Engineer: An arginine sits on a loop at an otherwise helical site on our target, a bacterial anti-sigma factor antagonist. Facing it is a 64-residue minibinder.

The target sequence is: MSFTLDRAEDVLTVAVDGQLIVTNRQEFKQAILDAADQGVRIVIVDFTHTGYIDSSGLGALVSLSRRLRDVNGDLRLVGLNDDLRTLFELTRLDALFPLFASRADALASR

The starting binder is: NSLYYSRDTIILFEILKQLKDHYKELVEKLKSGAMPPEEAKEEIKKAKILIQLIKDIIKEMEEE

Predicted starting complex, target first:
């Protein structure tokens, strides 16, 4: 599986191994939405081992952020590599998501 | 989301507008010679790529 899930109370951490793209973004979305249905409100997506995100993957992140906000949750991103961080900054997608250096930083912002 | 566009959708449209305005400014600089032509063409190419990326993200959200 390209996604590893770890839940503690209302926080879900999802580690993405490799890439988030058109062929796997629906599996990613479904796993997170299922957890939200069961009470998860804060989702931390860990991109530490992620090399690539296509437009479908970016769209999934935006869609999930909106869906979580509808239930008073949020989507937090950690571990973007330099190329991906630059992409988020150039597109201003960092205005849509809290970006953090680590899981610990993302958790402390509760 | 019922009566208004979502915050995320509004932000994406604002980003798109800013990128399109930047593109327009670059085209004007190319036409007027206010910028070296090869530099202007490269920046225009980059702006077009980013504009298309944002459009694709908006389309992905609409297909939800």
């Amino acid at each position: 599986m390209s996604f590893t899930l770890d839940r503690a109370e209302d926080v879900l951490t999802v580690a993405v191994d490799g890439q988030l793209i058109v062929t796997n973004r629906q599996e990613f979305k479904q796993a997170i939405l299922d957890a939200a249905d069961q009470g998860v409100r804060i989702v931390i997506v860990d991109f530490t081992h992620t090399g690539y995100i296509d437009s479908s993957g970016l769209g999934a992140l935006v869609s999930l952020s909106r869906r979580l906000r509808d239930v008073n949750g949020d989507l937090r991103l950690v571990g973007l590599n330099d190329d991906l961080r630059t992409l988020f900054e150039l597109t201003r997608l960092d205005a849509l998501f809290p970006l953090f250096a680590s899981r610990a930083d993302a958790l402390a912002s509760r | 989301n019922s009566l208004y566009y979502s915050r995320d959708t509004i932000i994406l449209f604002e980003i798109l507008k800013q990128l399109k305005d930047h593109y327009k400014e670059l085209v004007e600089k190319l036409k007027s010679g206010a910028m070296p032509p090869e530099e202007a063409k490269e920046e225009i190419k980059k702006a077009k790529i980013l504009i298309q990326l944002i459009k694709d993200i908006i389309k992905e959200m609409e297909e939800e």

How do they meet?

Analyst: Every structure and binding outcome here is a computational estimate, not a measurement. That arginine is target Arg92, and it meets Ile15 of the binder's first helix. On the same helix, Ile11 and Leu12 rest against target Leu96, and Asp8 pairs with target Arg69. The second helix lays Leu53, Ile54, Ile57 and Met61 across a largely nonpolar target patch, while binder Glu60 and Glu64 reach positive side chains. Each mutant is compared with the reference, meaning the best design so far.

Engineer: If p.Ser6Glu were adopted in the binder's opening loop, would it be worth keeping?

Analyst: Not especially; predicted binding barely changes. Serine only grazes target Arg66, and glutamate finds no steady partner despite its complementary charge.

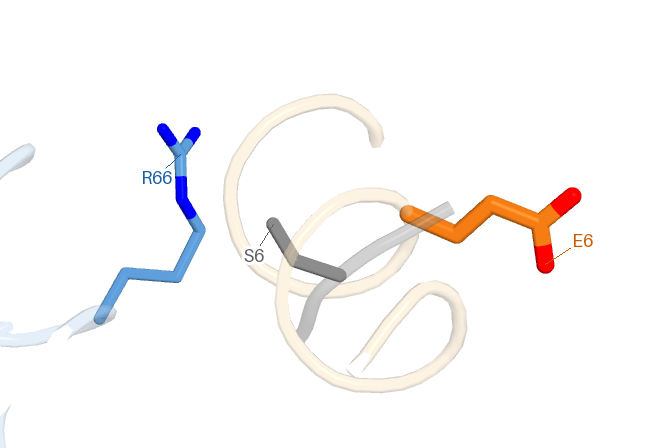
The p.Ser6Glu replacement is shown beside target Arg66, with the old side chain gray, the new one orange and the target blue. Throughout, dashed lines are the polar contacts of just the one model drawn; a bond that most other predictions lack is treated as absent in the text.

Engineer: Is p.Ile11Pro, in the first helix, predicted to be the better binder?

Analyst: No, it is predicted comparable. Proline keeps little of isoleucine's contact with target Leu96. Elsewhere, binder Leu50 gains target Leu90 and binder Ile57 loses target Leu93. Proline often disrupts helices, but may be tolerated this near the start of one.

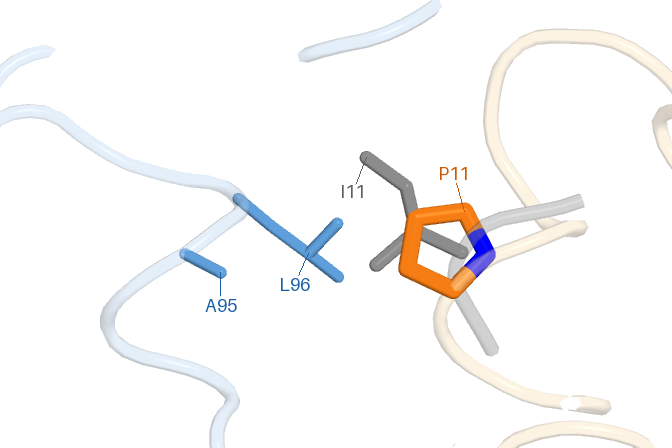
The p.Ile11Pro replacement appears with target Ala95 and Leu96.

Engineer: How does p.Leu53Tyr, in the second helix, fare against the reference?

Analyst: It is predicted to fare worse. Leucine nestles against target Ser55, Leu58 and Leu87, whereas tyrosine cannot be placed reliably. Its rigid ring may be too bulky here.

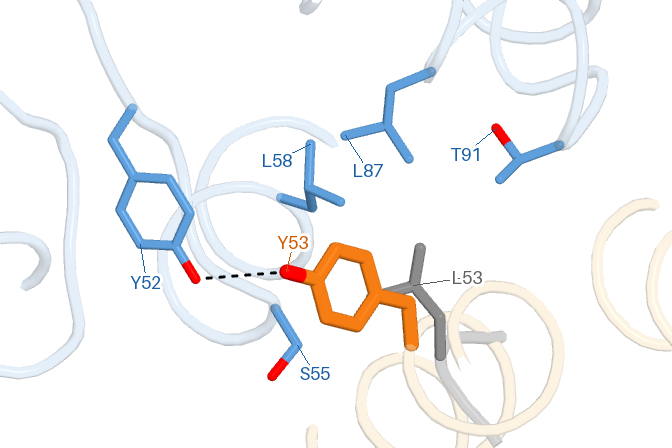
The p.Leu53Tyr replacement appears with target Ser55, Leu58 and Leu87.

Engineer: Should p.Ile11Glu be avoided?

Analyst: Not necessarily; it is computed to be neutral. Glutamate still rests on target Leu96, probably through its methylene groups. As with proline, binder Leu50 picks up target Leu90 and binder Ile57 leaves target Leu93. The position seems permissive.

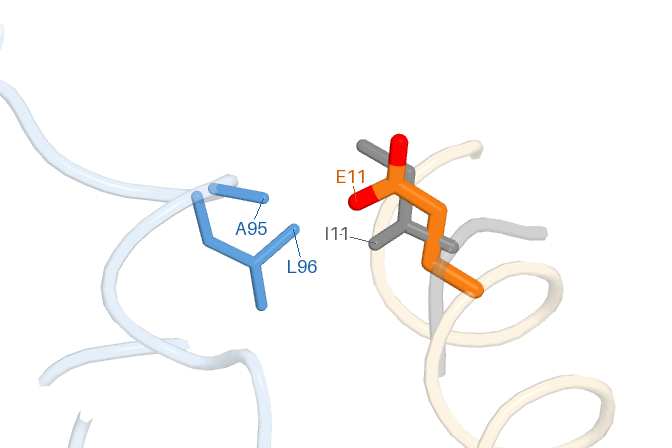
Target Ala95 and Leu96 are drawn beside p.Ile11Glu.

Engineer: What verdict would you give p.Arg7Val, in the first helix?

Analyst: Neutral; predicted binding is flat. Valine removes a positive charge near target Arg69 and makes no lasting contact itself. That suggests the repulsion between the arginines costs little.

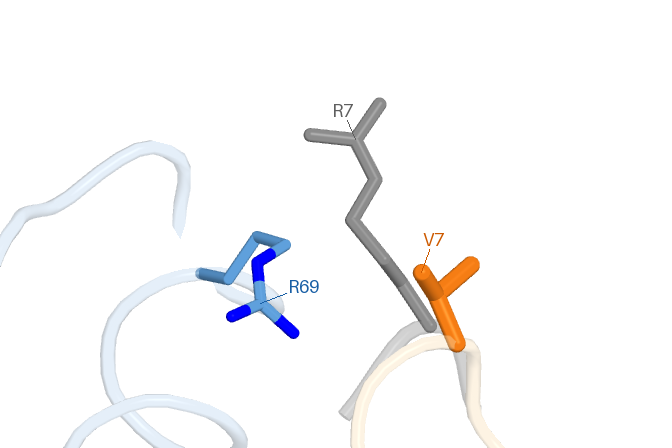
Target Arg69 is drawn beside p.Arg7Val.

Engineer: Weaker or stronger: the binder with p.Leu53Gln?

Analyst: Weaker, by prediction. Glutamine has no dependable placement where leucine meets target Ser55, Leu58 and Leu87. A polar amide probably suits those leucines poorly, since they offer no side-chain hydrogen bonds to replace those with water.

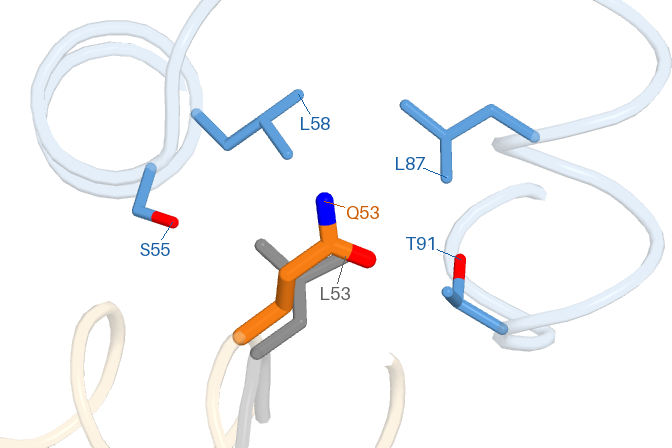
The p.Leu53Gln replacement appears with target Ser55, Leu58, Leu87 and Thr91.

Engineer: Would p.Asp8Glu, in the first helix, be worth keeping?

Analyst: Yes, predicted binding improves, and this mutant becomes the reference. Aspartate touches target Val62, hydrogen-bonds to the Arg66 backbone and forms a salt bridge with Arg69. Glutamate keeps all that, adds packing against target Ser65, Arg66 and Leu96, and hydrogen-bonds to Ser65. The extra methylene seems to let the same charge come with a snugger fit.

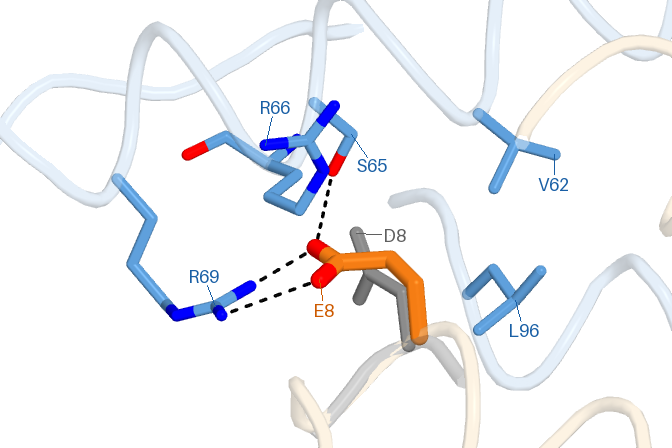
The p.Asp8Glu replacement appears with target Val62, Ser65, Arg66, Arg69 and Leu96.

Engineer: With Glu8 in place, is p.Leu53Val predicted to be the better binder?

Analyst: No, it is predicted comparable. The shorter valine only brushes target Ser55, Leu58 and Thr91. Binder Gln18 gains a hydrogen bond to target Arg92, and binder Asp56 meets target Ser55. These gains may offset the looser fit, along with binder Glu8 losing target Leu96 and binder Ile57 losing Ser55.

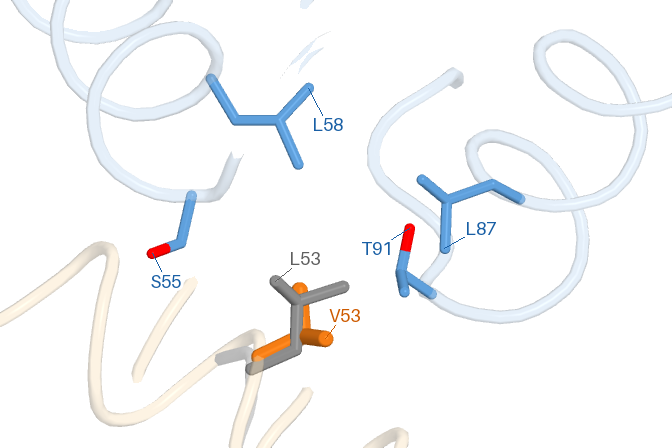
Target Ser55, Leu58, Leu87 and Thr91 are drawn around p.Leu53Val.

Engineer: Could you briefly describe how p.Ile57Leu, in the second helix, fares?

Analyst: It fares worse in the predictions. Leucine retains target Leu58 and Leu93 but loses isoleucine's contact with target Ser55. The side chains are isomers, so the position of the branch probably matters.

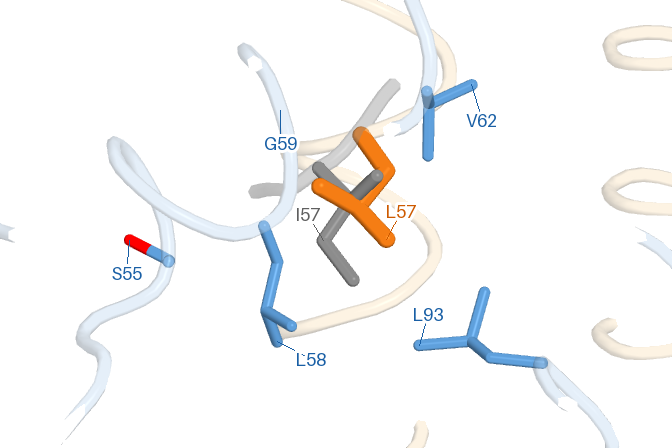
The p.Ile57Leu replacement appears with target Ser55, Leu58 and Leu93.

Engineer: Should p.Ile57Lys be avoided?

Analyst: Yes, predicted binding drops sharply. Isoleucine lies against target Ser55, Leu58 and Leu93, while no trustworthy arrangement emerges with lysine. Burying a charge among leucines is a likely cost, though there are no reliable contacts to confirm it.

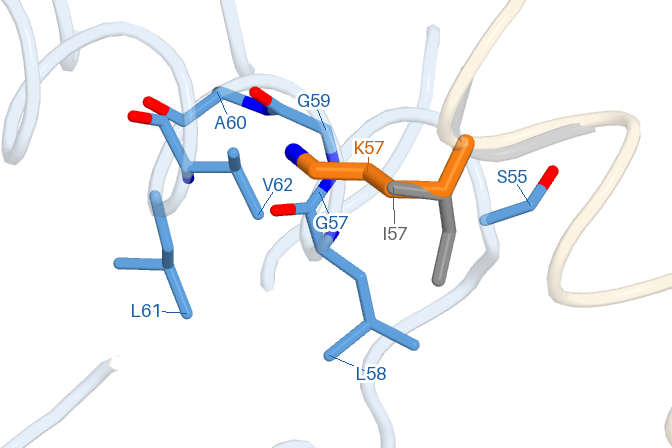
The p.Ile57Lys mutant is laid onto the earlier design's pose, beside target Ser55, Leu58, Gly59 and Val62.

Engineer: What is your verdict on p.Glu60Gln, late in the second helix?

Analyst: Favourable; computed binding goes up, and Gln60 joins Glu8 in the reference. Glutamate has a salt bridge to target Arg25, a hydrogen bond to Ser56, and packing against Ser56 and Gly59. Glutamine trades these for a hydrogen bond to the target's Ser55 backbone, while binder Ile57 shifts from target Ser55 to Val62. An amide can donate to a backbone carbonyl, as a carboxylate cannot, and is cheaper to shield from water. That may outweigh the salt bridge.

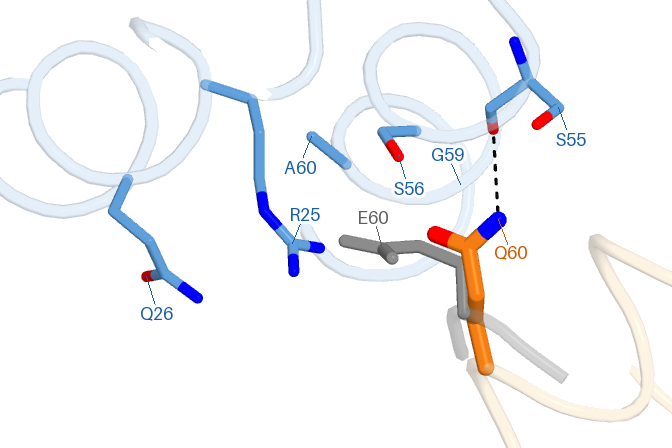
The p.Glu60Gln replacement appears with target Arg25, Ser55, Ser56 and Gly59.

Engineer: Is the binder weaker or stronger with p.Leu53Met?

Analyst: Neither, as modelled. In this reference, leucine touches target Ser55 and Leu58. Methionine reaches target Leu87 instead, and binder Ile57 adds target Gly59. A flexible nonpolar chain seems an even trade.

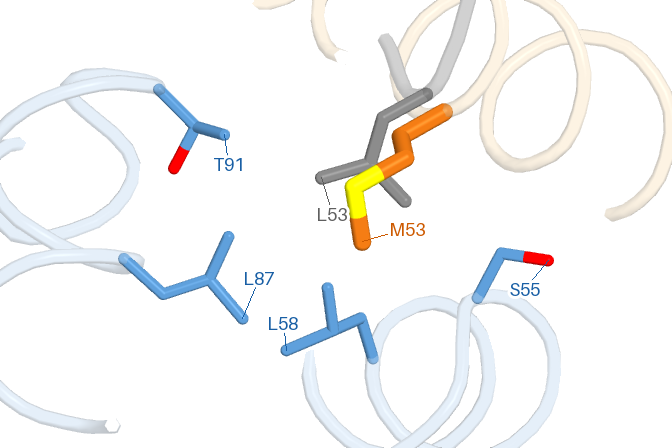
Target Ser55, Leu58, Leu87 and Thr91 are drawn around p.Leu53Met.

Engineer: If p.Glu64Trp were adopted at the binder's tail, would it be worth keeping?

Analyst: No, predicted binding declines steeply. In the reference, glutamate forms salt bridges with target Lys29 and Arg66 and hydrogen-bonds to Ser63. Tryptophan merely lies against target Lys29, Ala60 and Ser63. Binder Gln60 swaps its backbone hydrogen bond for contact with target Ser56, and binder Ile57 and Met61 lose target Val62 and Ser63, respectively. Removing the charged anchor appears to unsettle the adjoining helix.

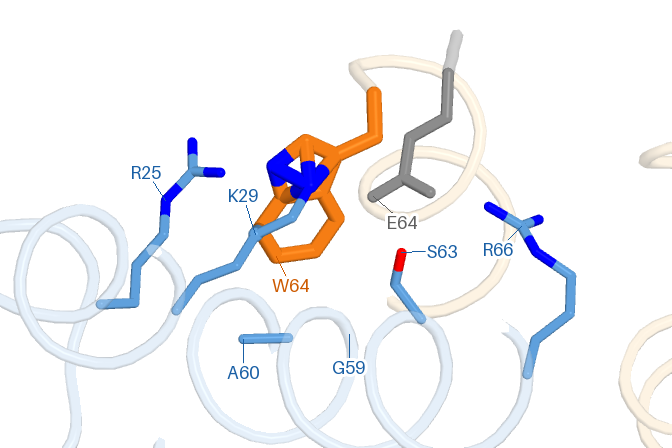
The p.Glu64Trp replacement appears with target Lys29, Ala60, Ser63 and Arg66.

Engineer: Is p.Glu64His predicted to be the better binder?

Analyst: No, it is predicted far worse. Histidine only skims target Arg25, Gln26, Lys29 and Arg66, without glutamate's salt bridges or hydrogen bond. Binder Ile57, Gln60 and Met61 change just as with tryptophan. Both mutants point to a need for negative charge here.

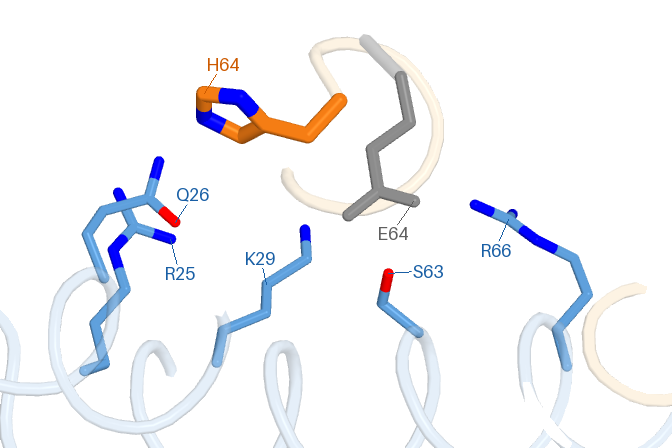
Target Arg25, Gln26, Lys29 and Arg66 are drawn around p.Glu64His.

Engineer: How does p.Leu53Tyr fare now that the reference carries Glu8 and Gln60?

Analyst: Again it is predicted to fare worse. Tyrosine keeps target Ser55 and Leu58 and adds Leu87. Binder Asp56 and Gln60 gain hydrogen bonds to target Ser55 and Arg25, respectively, and binder Ile57 meets target Gly59. These added contacts do not explain the decline.

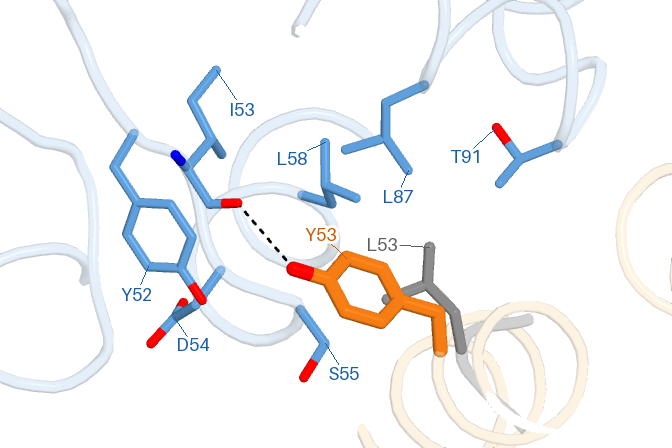
The p.Leu53Tyr replacement appears with target Tyr52, Ser55, Leu58 and Leu87.

Engineer: Should p.Ile44Met, earlier in the second helix, be avoided?

Analyst: Not necessarily; it is expected to be neutral. Neither side chain makes a stable contact with the target, which probably accounts for that.

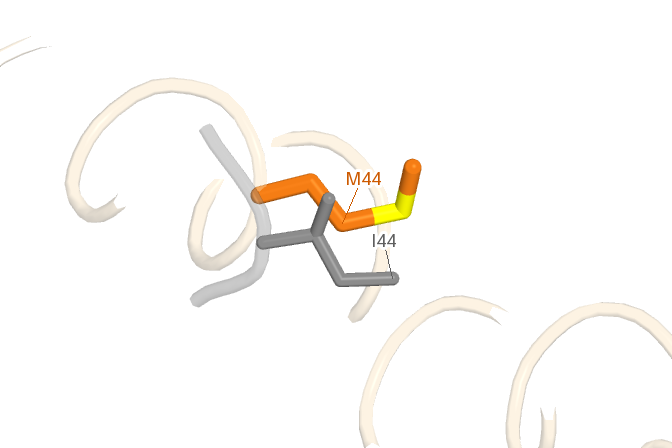
The p.Ile44Met replacement is shown with no target residue close enough to draw.

Engineer: What verdict would you give p.Glu8Asn?

Analyst: Unfavourable; predicted binding goes down. Asparagine still touches target Val62 and Leu96 and hydrogen-bonds to the Val62 backbone. It gives up packing against target Ser65 and Arg66 and the salt bridge to Arg69, which also loses its packing with binder Arg7. Both charge and reach may matter.

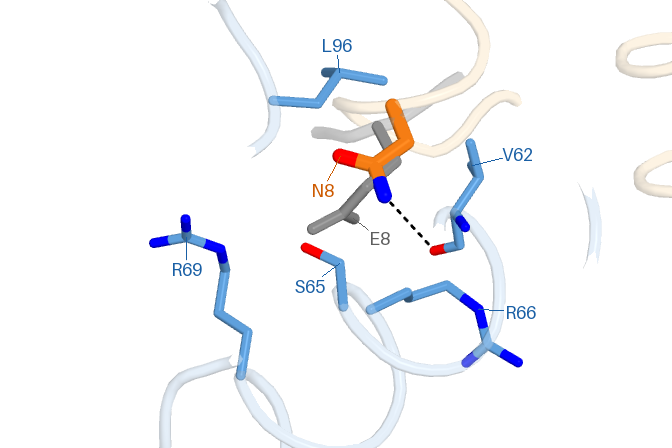
Target Val62, Ser65, Arg66, Arg69 and Leu96 are drawn around p.Glu8Asn.

Engineer: Weaker or stronger: the binder with p.Leu50Ala, in the second helix?

Analyst: Stronger, by prediction, so Ala50 is carried into the reference. Leucine contacts target Leu90 and Thr91, while alanine keeps only Thr91. Binder Lys46 now meets Leu90, binder Leu19 reaches target Arg92, and binder Leu53 moves from target Leu58 to Thr91. A smaller side chain may let its neighbours settle closer.

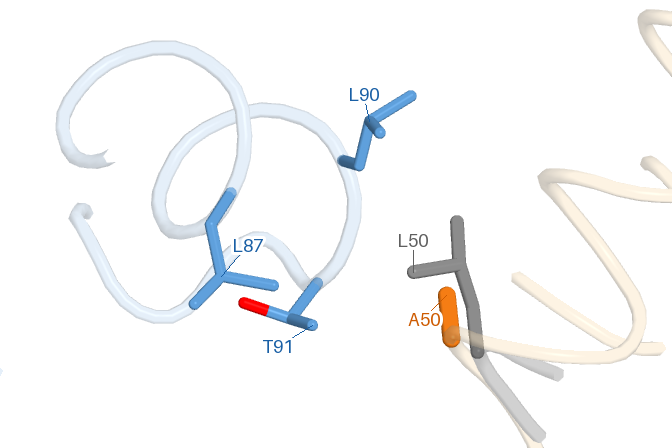
The p.Leu50Ala replacement appears with target Leu87, Leu90 and Thr91.

Engineer: Would p.Ala50Glu be worth keeping?

Analyst: No, predicted binding falls heavily. Glutamate touches target Leu90 as well as Thr91, and binder Leu53 and Ile57 regain target Leu58 and Leu93. However, binder Leu19, Lys46 and Ile54 lose target Arg92, Leu90 and Thr91, respectively. Restored bulk may undo the closer fit, with the further cost of a charge against a leucine.

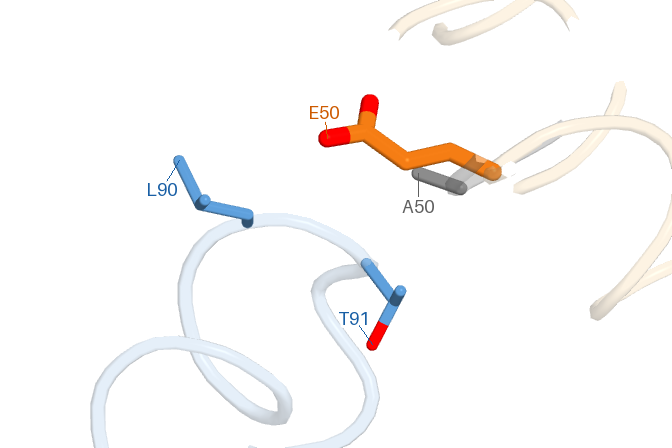
Target Leu90 and Thr91 are drawn beside p.Ala50Glu.

Engineer: Which design ranks best overall?

Analyst: The one combining p.Asp8Glu, p.Glu60Gln and p.Leu50Ala. It is predicted to bind far better than the start, and its interface is modelled with confidence.

Its sequence is: NSLYYSRETIILFEILKQLKDHYKELVEKLKSGAMPPEEAKEEIKKAKIAIQLIKDIIKQMEEE

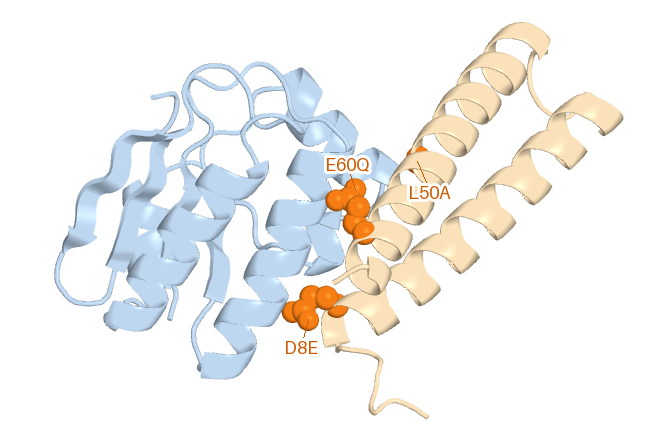
The whole final complex is shown with the target pale blue, the binder pale orange and the side chains that differ from the start as orange spheres.

Engineer: So what does this target want from a binder?

Analyst: The predictions favor a closely fitted nonpolar centre. Binder position 57, against target Leu58, Gly59 and Val62, prefers isoleucine to leucine and especially to lysine. Binder position 53 accepts leucine, valine or methionine, but tyrosine and glutamine are disfavored. Binder position 50, beside target Thr91, does best with a small alanine and poorly with glutamate.

Around that centre, they favor specific polar partners: the long acidic Glu8 for target Ser65 and Arg69, the acidic Glu64 for target Lys29, Ser63 and Arg66, and the neutral amide of Gln60 for target Arg25 and the Ser55 backbone. Binder positions 6, 7, 11 and 44 tolerate the replacements tried. The largest predicted losses, and so the changes most worth avoiding, come from putting a charge at binder position 50 or 57, or exchanging the acid at 64 for an aromatic ring.